User: The target is a Bacillaceae protein annotated as an oxalate:formate antiporter, possibly just one domain of it.

Target sequence: MKSQGFTEGIIYIHLNTKYQYTISYGIDFHDFVRSLSKELNHLLLLKHEYDKADFNMNTRMNYVEAEEIPQLLKEPISEYSGFCWIDFDDIEGLNELEGREVAELLYLGHCKNHLKLPFYSKLNNRYVYLSEADKWMNKTYYRYLPDFYFMLGHAISFKLGFFKVEKSIFSLKKGDPIPPVPKEMISSFADKMKEGMVVSLPKAMHNRLKLEVPVWVVGDYINMDEMFEEYTDCRQREPDGYFVFDKRAREWSIRFLND

Starting nanobody: EVQLQASGGGLVQAGGSLRLSCAASRSISSSIIMGWYRQAPGKQRELVASILFDGDTAYPDSVKGRFAISRDNAENTVYLQMNSLKPEDTAVYYCNTITSDFGEFWGQGTQVTVSS

The predicted pose of the binder on its target:
């Protein structure tokens, strides 16, 4: 219960580079879509409650064409028991999937685990997105890890801007939005993300010259309450690093504490 | 390995009904997908009913509302209830499963013939 008051504005990332996925908190579907470098393509829905989706007989699954994603974004997805999808570039690719591949996709959507890396040449998918409201954690696969670094850098900056508008204490400059954290700077935290890292927007410190967004290594968790308990303890000590925004230069930099 | 035995086919008048059965040699509770396919002479095999591990079913428009798939885990059997049969439903009907180890297994077909 206490952890709920501290969960707004935090981002948790546990990165698995071997299997090319993250376990995350604090980046919902709307945040994800807004933060991509390329428009999201068609979505094959592995688990969902969206009743306006099209149906594909070969996969026995519903899908959403890319041009209908804006309508999907209006749905109360946080209220779904699950929201899981894999992107694809061509509807004919769905019709070429073999029965075994369809079964693998069903397993992926319902068990949130892979039997092999879930990248299919017939789909040319870049992502697999696996979310359930009851577990509060999102598992996302990236065919290309730089896409994750790009997305996270944009999500941090977008959420900081939105957080500042809602919290007037952070609305020091009304004008240009905060630029994204460069993906190279995000990737420099990869080792910390492999251990399980929180980016804490509520603990961001600012003055006239700088905005400093602290990070803490909290550990590897799939249980939200355990992760929040560790974060609550960790934030009593010095952060393991910072994303630092120079307000005059409008440039990001990073600062690590000693290992 | 899973062995599937399809049965229940036969000759029926248009408008009639048949129930097909597909008995499995081992538990179907671990099957990811079970389905019924049909193949008419000179045509490609087509999926006509599917039931997933969570109970969700799917049907093509050609049979929707007329066919119903169900399963009985205790008897290791999958059923296809076919109602309002039409001459174009005449085909050999096959059942199939994809198991939790992603093995795909097919039954031998059962002939359904719908007379006008």
């Amino acid at each position: 219960m206490k952890s709920q008051g501290f969960t707004e504005g935090i981002i948790y990332i546990h990165l698995n580079t071997k299997y090319q996925y993250t376990i995350s908190y604090g980046i919902d579907f709307h945040d994800f879509v807004r933060s991509l470098s390329k428009e999201l393509n068609h979505l094959l829905l592995l688990k969902h409650e969206y009743d306006k989706a099209d149906f594909n007989m070969n996969t026995r699954m519903n899908y959403v064409e890319a041009e209908e994603i804006p309508q999907l974004l209006k749905e109360p997805i946080s209220e779904y028991s699950g929201f899981c999808w894999i992107d694809f570039d061509d509807i004919e690719g769905l019709n070429e999937l073999e029965g075994r591949e369809v079964a693998e996709l069903l397993y992926l959507g319902h068990c949130k685990n892979h039997l092999k890396l879930p990248f299919y040449s017939k789909l040319n998918n870049r992502y697999v997105y696996l979310s359930e409201a009851d577990k509060w954690m999102n598992k996302t696969y990236y065919r290309y890890l730089p896409d994750f670094y790009f997305m996270l850098g944009h999500a941090i900056s977008f959420k900081l801007g939105f957080f500042k508008v809602e919290k007037s204490i952070f609305s020091l400059k009304k004008g240009d939005p905060i630029p994204p954290v460069p993906k190279e700077m995000i990737s420099s935290f990869a080792d910390k993300m492999k251990e399980g890292m929180v980016v804490s927007l509520p603990k961001a410190m600012h003055n006239r010259l700088k905005l400093e967004v602290p990070v803490w290594v909290v550990g590897d968790y799939i249980n939200m309450d355990e992760m929040f308990e560790e974060y609550t303890d960790c934030r009593q000590r010095e952060p393991d690093g910072y994303f630092v925004f120079d307000k005059r230069a409008r440039e990001w930099s990073i600062r690590f504490l000693n290992d | 390995e899973v062995q599937l035995q399809a049965s229940g086919g036969g000759l029926v008048q248009a408008g009639g009904s048949l129930r097909l059965s597909c008995a499995a040699s081992r538990s179907i509770s671990s099957s990811i997908i079970m389905g019924w396919y049909r193949q008419a002479p000179g045509k490609q095999r087509e999926l006509v009913a599917s039931i997933l591990f969570d109970g969700d079913t799917a049907y093509p428009d050609s049979v929707k509302g007329r066919f119903a798939i169900s399963r009985d885990n205790a008897e290791n059997t999958v059923y296809l209830q076919m109602n309002s049969l039409k001459p174009e439903d005449t085909a050999v009907y096959y059942c199939n499963t994809i198991t939790s180890d992603f093995g795909e297994f097919w039954g031998q077909g059962t002939q359904v013939t719908v007379s006008s």

Where is the site?

Reply: It spans a helical stretch of the target from G99 to H110, plus nearby F55, M57 and R60. All structures and outcomes here are computed, not measured. Both chains are numbered sequentially, without an antibody scheme. Each step edits the nanobody and is compared with the reference, the best design so far.

User: What do S50Y and I98V do?

Reply: The pair ranks far worse. In the reference, S50 in CDR2 hydrogen-bonds to target R60, and I98 in CDR3 rests against target G99 and A103. Tyrosine may be too bulky for serine's place, but the variant has no reliable pose to inspect.

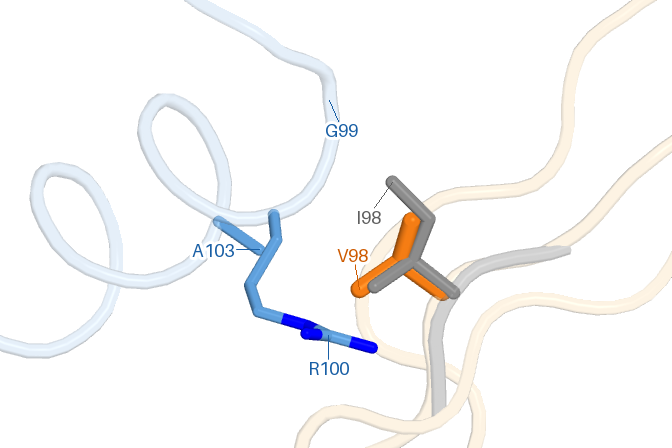
I98V on the reference pose near target G99, R100 and A103, with the old side chain gray, the new orange and the target blue. In every panel, a dashed line is a polar contact in that particular model; the text goes by what most predictions agree on, which may be fewer bonds.

User: How about I32L, M34L, D56F and A58M?

Reply: Together they are expected to hurt badly. I32 in CDR1 lies against target A103 and L106, and A58 in CDR2 against target F55 and M57. Binder M34 and D56 make no steady contact. Methionine might crowd alanine's spot, though four edits and an uncertain pose leave the cause open.

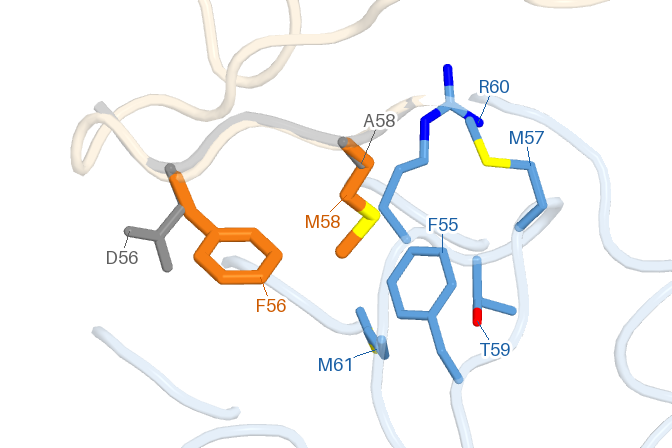
A58M and D56F on the reference pose, near target F55, M57 and R60.

User: And F53L with F102W?

Reply: That is expected to be a much weaker binder. F53 in CDR2 meets target H110, while F102 in CDR3 covers target R100, A103, E104 and Y107. Shrinking one side chain and enlarging the other could spoil either fit.

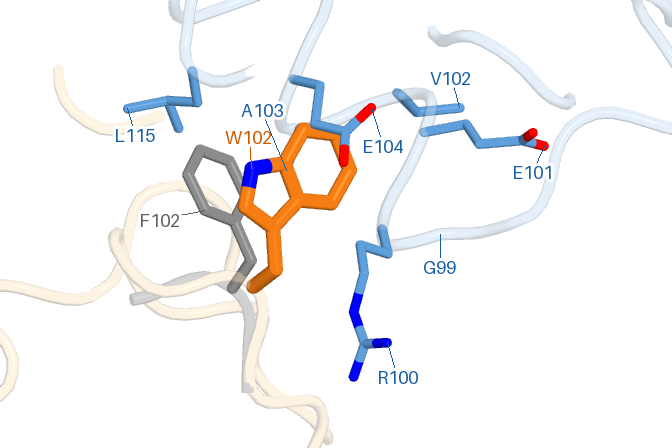
F102W on the reference pose, near target R100, A103 and E104.

User: What about I32L and I33A in CDR1?

Reply: They underperform severely in silico. I33 sits beside I32, contacting target V102, A103 and L106. Alanine would cover less of that nonpolar patch, and leucine branches differently from isoleucine.

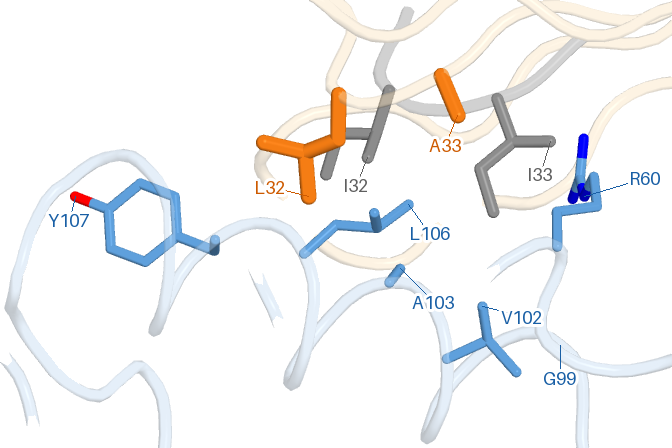
I32L and I33A near target V102, A103 and L106.

User: I32N with S50P?

Reply: This is predicted to be very harmful. Asparagine brings a polar group to target A103 and L106, and proline lacks the hydroxyl serine offers target R60. Either could explain it.

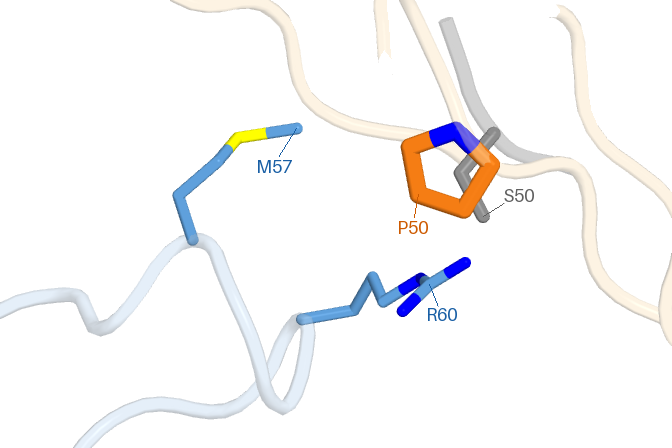
S50P on the reference pose, near target M57 and R60.

User: How do I33P and S50D fare?

Reply: They rank far worse. Aspartate could in principle pair with target R60, but no trustworthy pose emerges to show that. Proline may also distort CDR1 where I33 meets the helix.

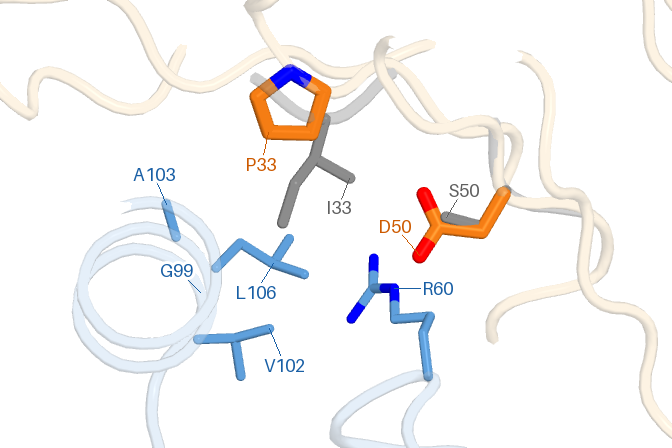
I33P and S50D on the reference pose, near target R60, V102 and L106.

User: Suppose the edits are S50T and L52P.

Reply: A much weaker binder is expected. Threonine keeps a hydroxyl for target R60, but proline replaces the leucine touching target L106 and could bend CDR2. The two effects cannot be separated.

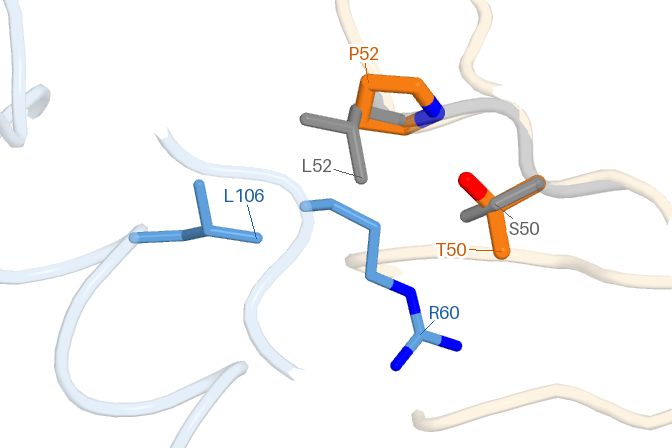
S50T and L52P on the reference pose, near target R60 and L106.

User: What happens with F53Y and I98L?

Reply: The design underperforms by a wide margin in silico. It adds a hydroxyl to the ring by target H110 and moves a branch point by target G99 and A103. Such modest changes may matter if the fit is tight.

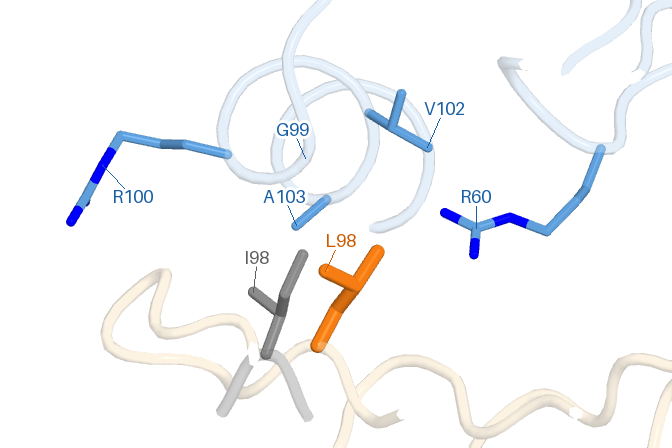
I98L near target G99 and A103.

User: And S50A with D54G?

Reply: These are expected to hurt greatly. Binder D54 has no steady target contact, so losing the serine hydroxyl by target R60 is the more direct explanation, although glycine could loosen CDR2.

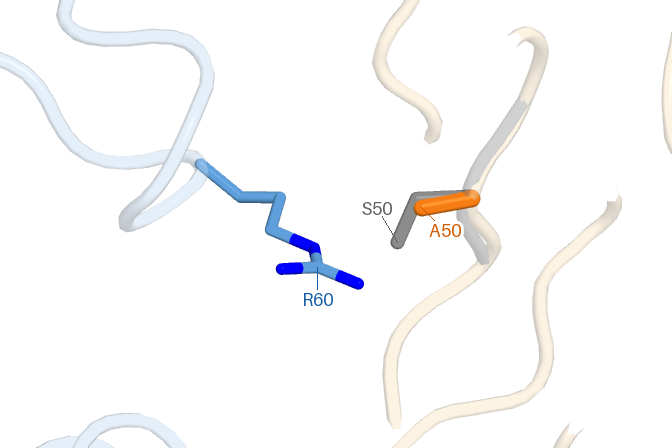
S50A on the reference pose, near target R60.

User: S50D and Y59P?

Reply: The combination ranks far worse. Binder Y59 only grazes target M57, but proline could disturb the neighbouring contacts. Aspartate facing target R60 has now fared poorly twice, each time alongside a proline.

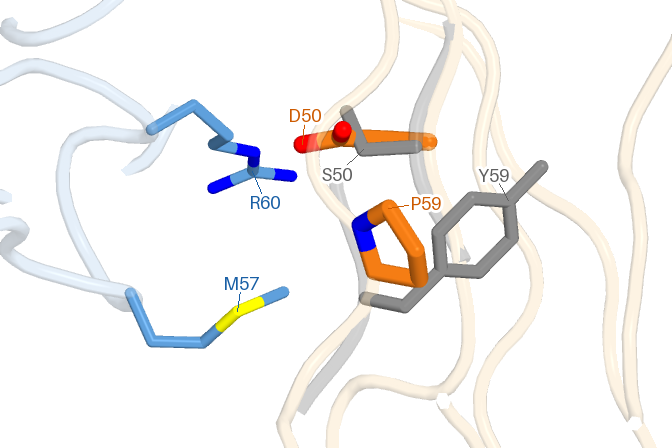
S50D and Y59P on the reference pose, near target M57 and R60.

User: What about D54N with I98V?

Reply: This pair outperforms the reference in silico and takes its place. V98 keeps the contacts with target G99 and A103, and N54 still has no steady partner, so the contacts don't explain the gain. Valine's acceptance here suggests S50Y is the problem in the first step.

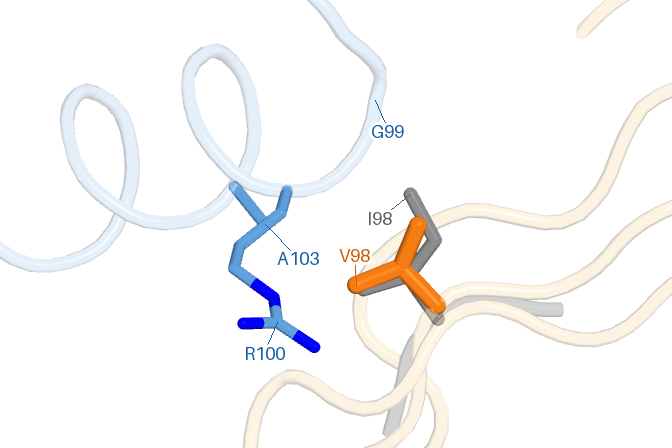
I98V near target G99, R100 and A103.

User: How do I33L and S50G compare?

Reply: They are predicted to be very harmful. In the new reference, S50 both hydrogen-bonds to and leans on target R60, and glycine has no side chain for either job. Leucine may also fit target V102, A103 and L106 less well.

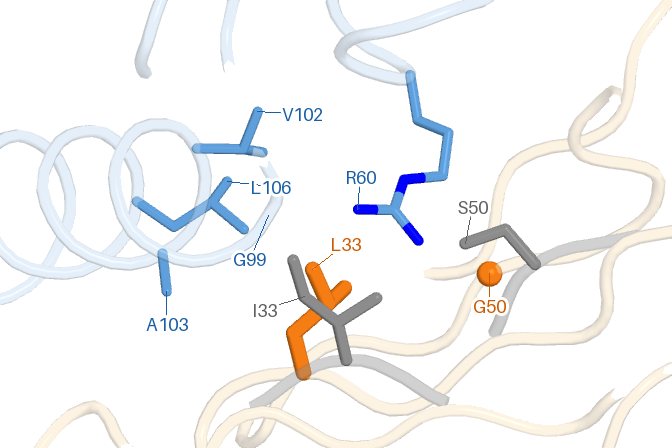
I33L and S50G near target R60, V102 and L106.

User: And I32V with M34V?

Reply: The result is expected to be a stronger binder and becomes the reference. V32 retains target A103 and L106 and adds Y107, while V34 makes no steady contact. Binder S50 loses its packing against target R60, and F102 a contact with target L115. Valine shares isoleucine's beta branching, which may suit position 32, but neither edit can be credited alone.

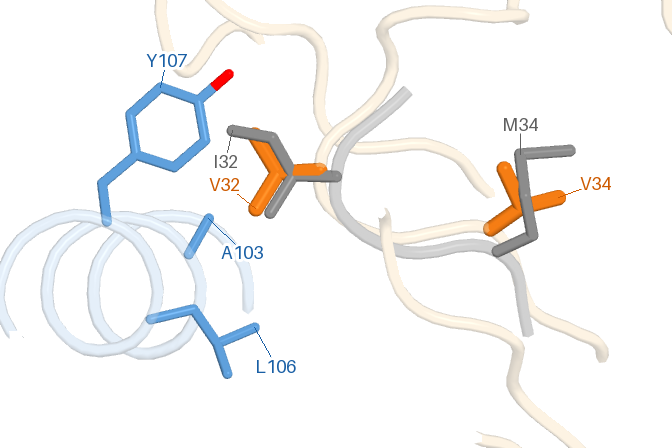
I32V and M34V near target A103, L106 and Y107.

User: What do S50R and E104D do?

Reply: They rank far worse. Arginine puts a long, positive side chain beside target R60, plausibly crowding or repelling it. The binder's E104, in CDR3, only brushes target G99 and R100.

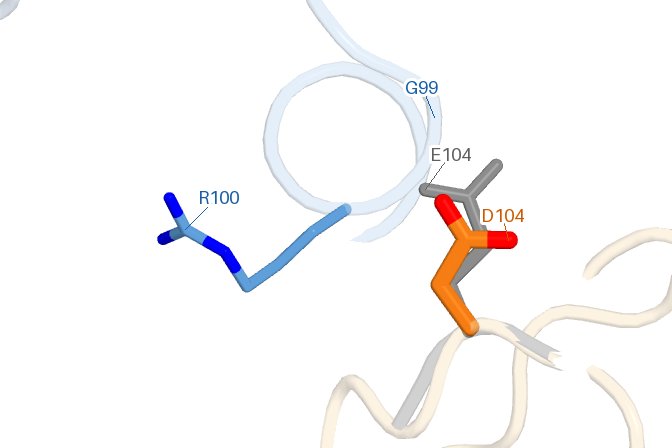
Binder E104D on the reference pose, near target G99 and R100.

User: What about V32I, N54D, D56S and F102Y?

Reply: This set is predicted to be helpful and is carried forward as the reference. Y102 keeps the ring's contacts with target R100, A103, E104 and Y107 and adds a hydrogen bond to target N113. Binder F53 gains target L106. The restored I32 touches the same residues as valine, D54 skims target H110 as asparagine does, and S56 has no steady contact. The new hydrogen bond is a plausible cause, though it is not isolated.

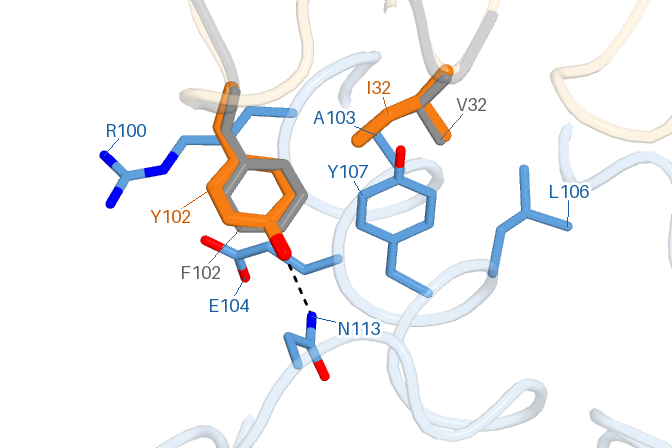
F102Y and V32I near target R100, A103, Y107 and N113.

User: And F53Y with E104D?

Reply: The variant is expected to be a far weaker binder. Reference F53 nestles against target L106, Y107, H110 and K112, where a hydroxyl may not fit. Shortening binder E104 could matter too, despite its light contact. Both edits also appear in earlier poor variants, and no dependable pose distinguishes them.

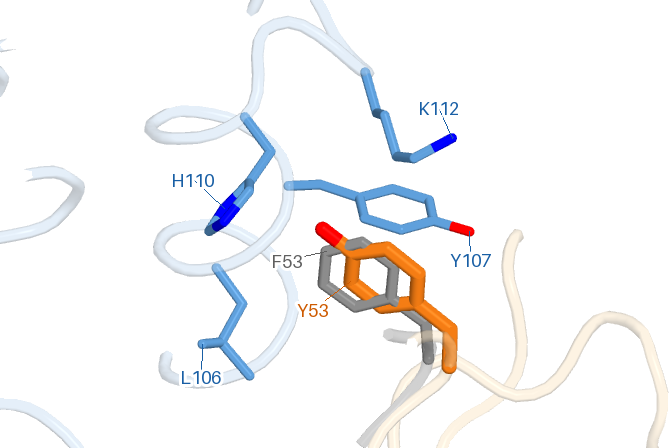
F53Y on the reference pose, near target L106, Y107, H110 and K112.

User: Which design is best overall?

Reply: The current reference, which carries M34V, D56S, I98V and F102Y relative to the start. It ranks far better than the start, with a confidently predicted interface.

Final nanobody: EVQLQASGGGLVQAGGSLRLSCAASRSISSSIIVGWYRQAPGKQRELVASILFDGSTAYPDSVKGRFAISRDNAENTVYLQMNSLKPEDTAVYYCNTVTSDYGEFWGQGTQVTVSS

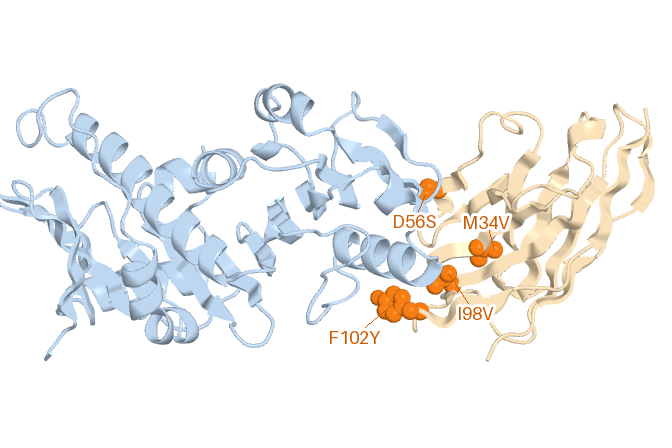
The final complex, with the target pale blue, the binder pale orange and side chains that differ from the start as orange spheres.

User: What does this target want from a binder?

Reply: The predictions favor nonpolar side chains against its helix: isoleucine or valine at binder position 32, isoleucine at 33, leucine at 52 and valine at 98. They favor phenylalanine at 53 by target H110, and tyrosine at 102, reaching target N113. Binder L47, A58 and P60 cover target M57, and a small serine at 50 hydrogen-bonds to target R60.

They disfavor replacing S50 or I33, altering F53, leucine at 32, aspartate at 104, and new prolines in CDR1 or CDR2. Since edits always come in groups, these are patterns rather than verdicts on single residues.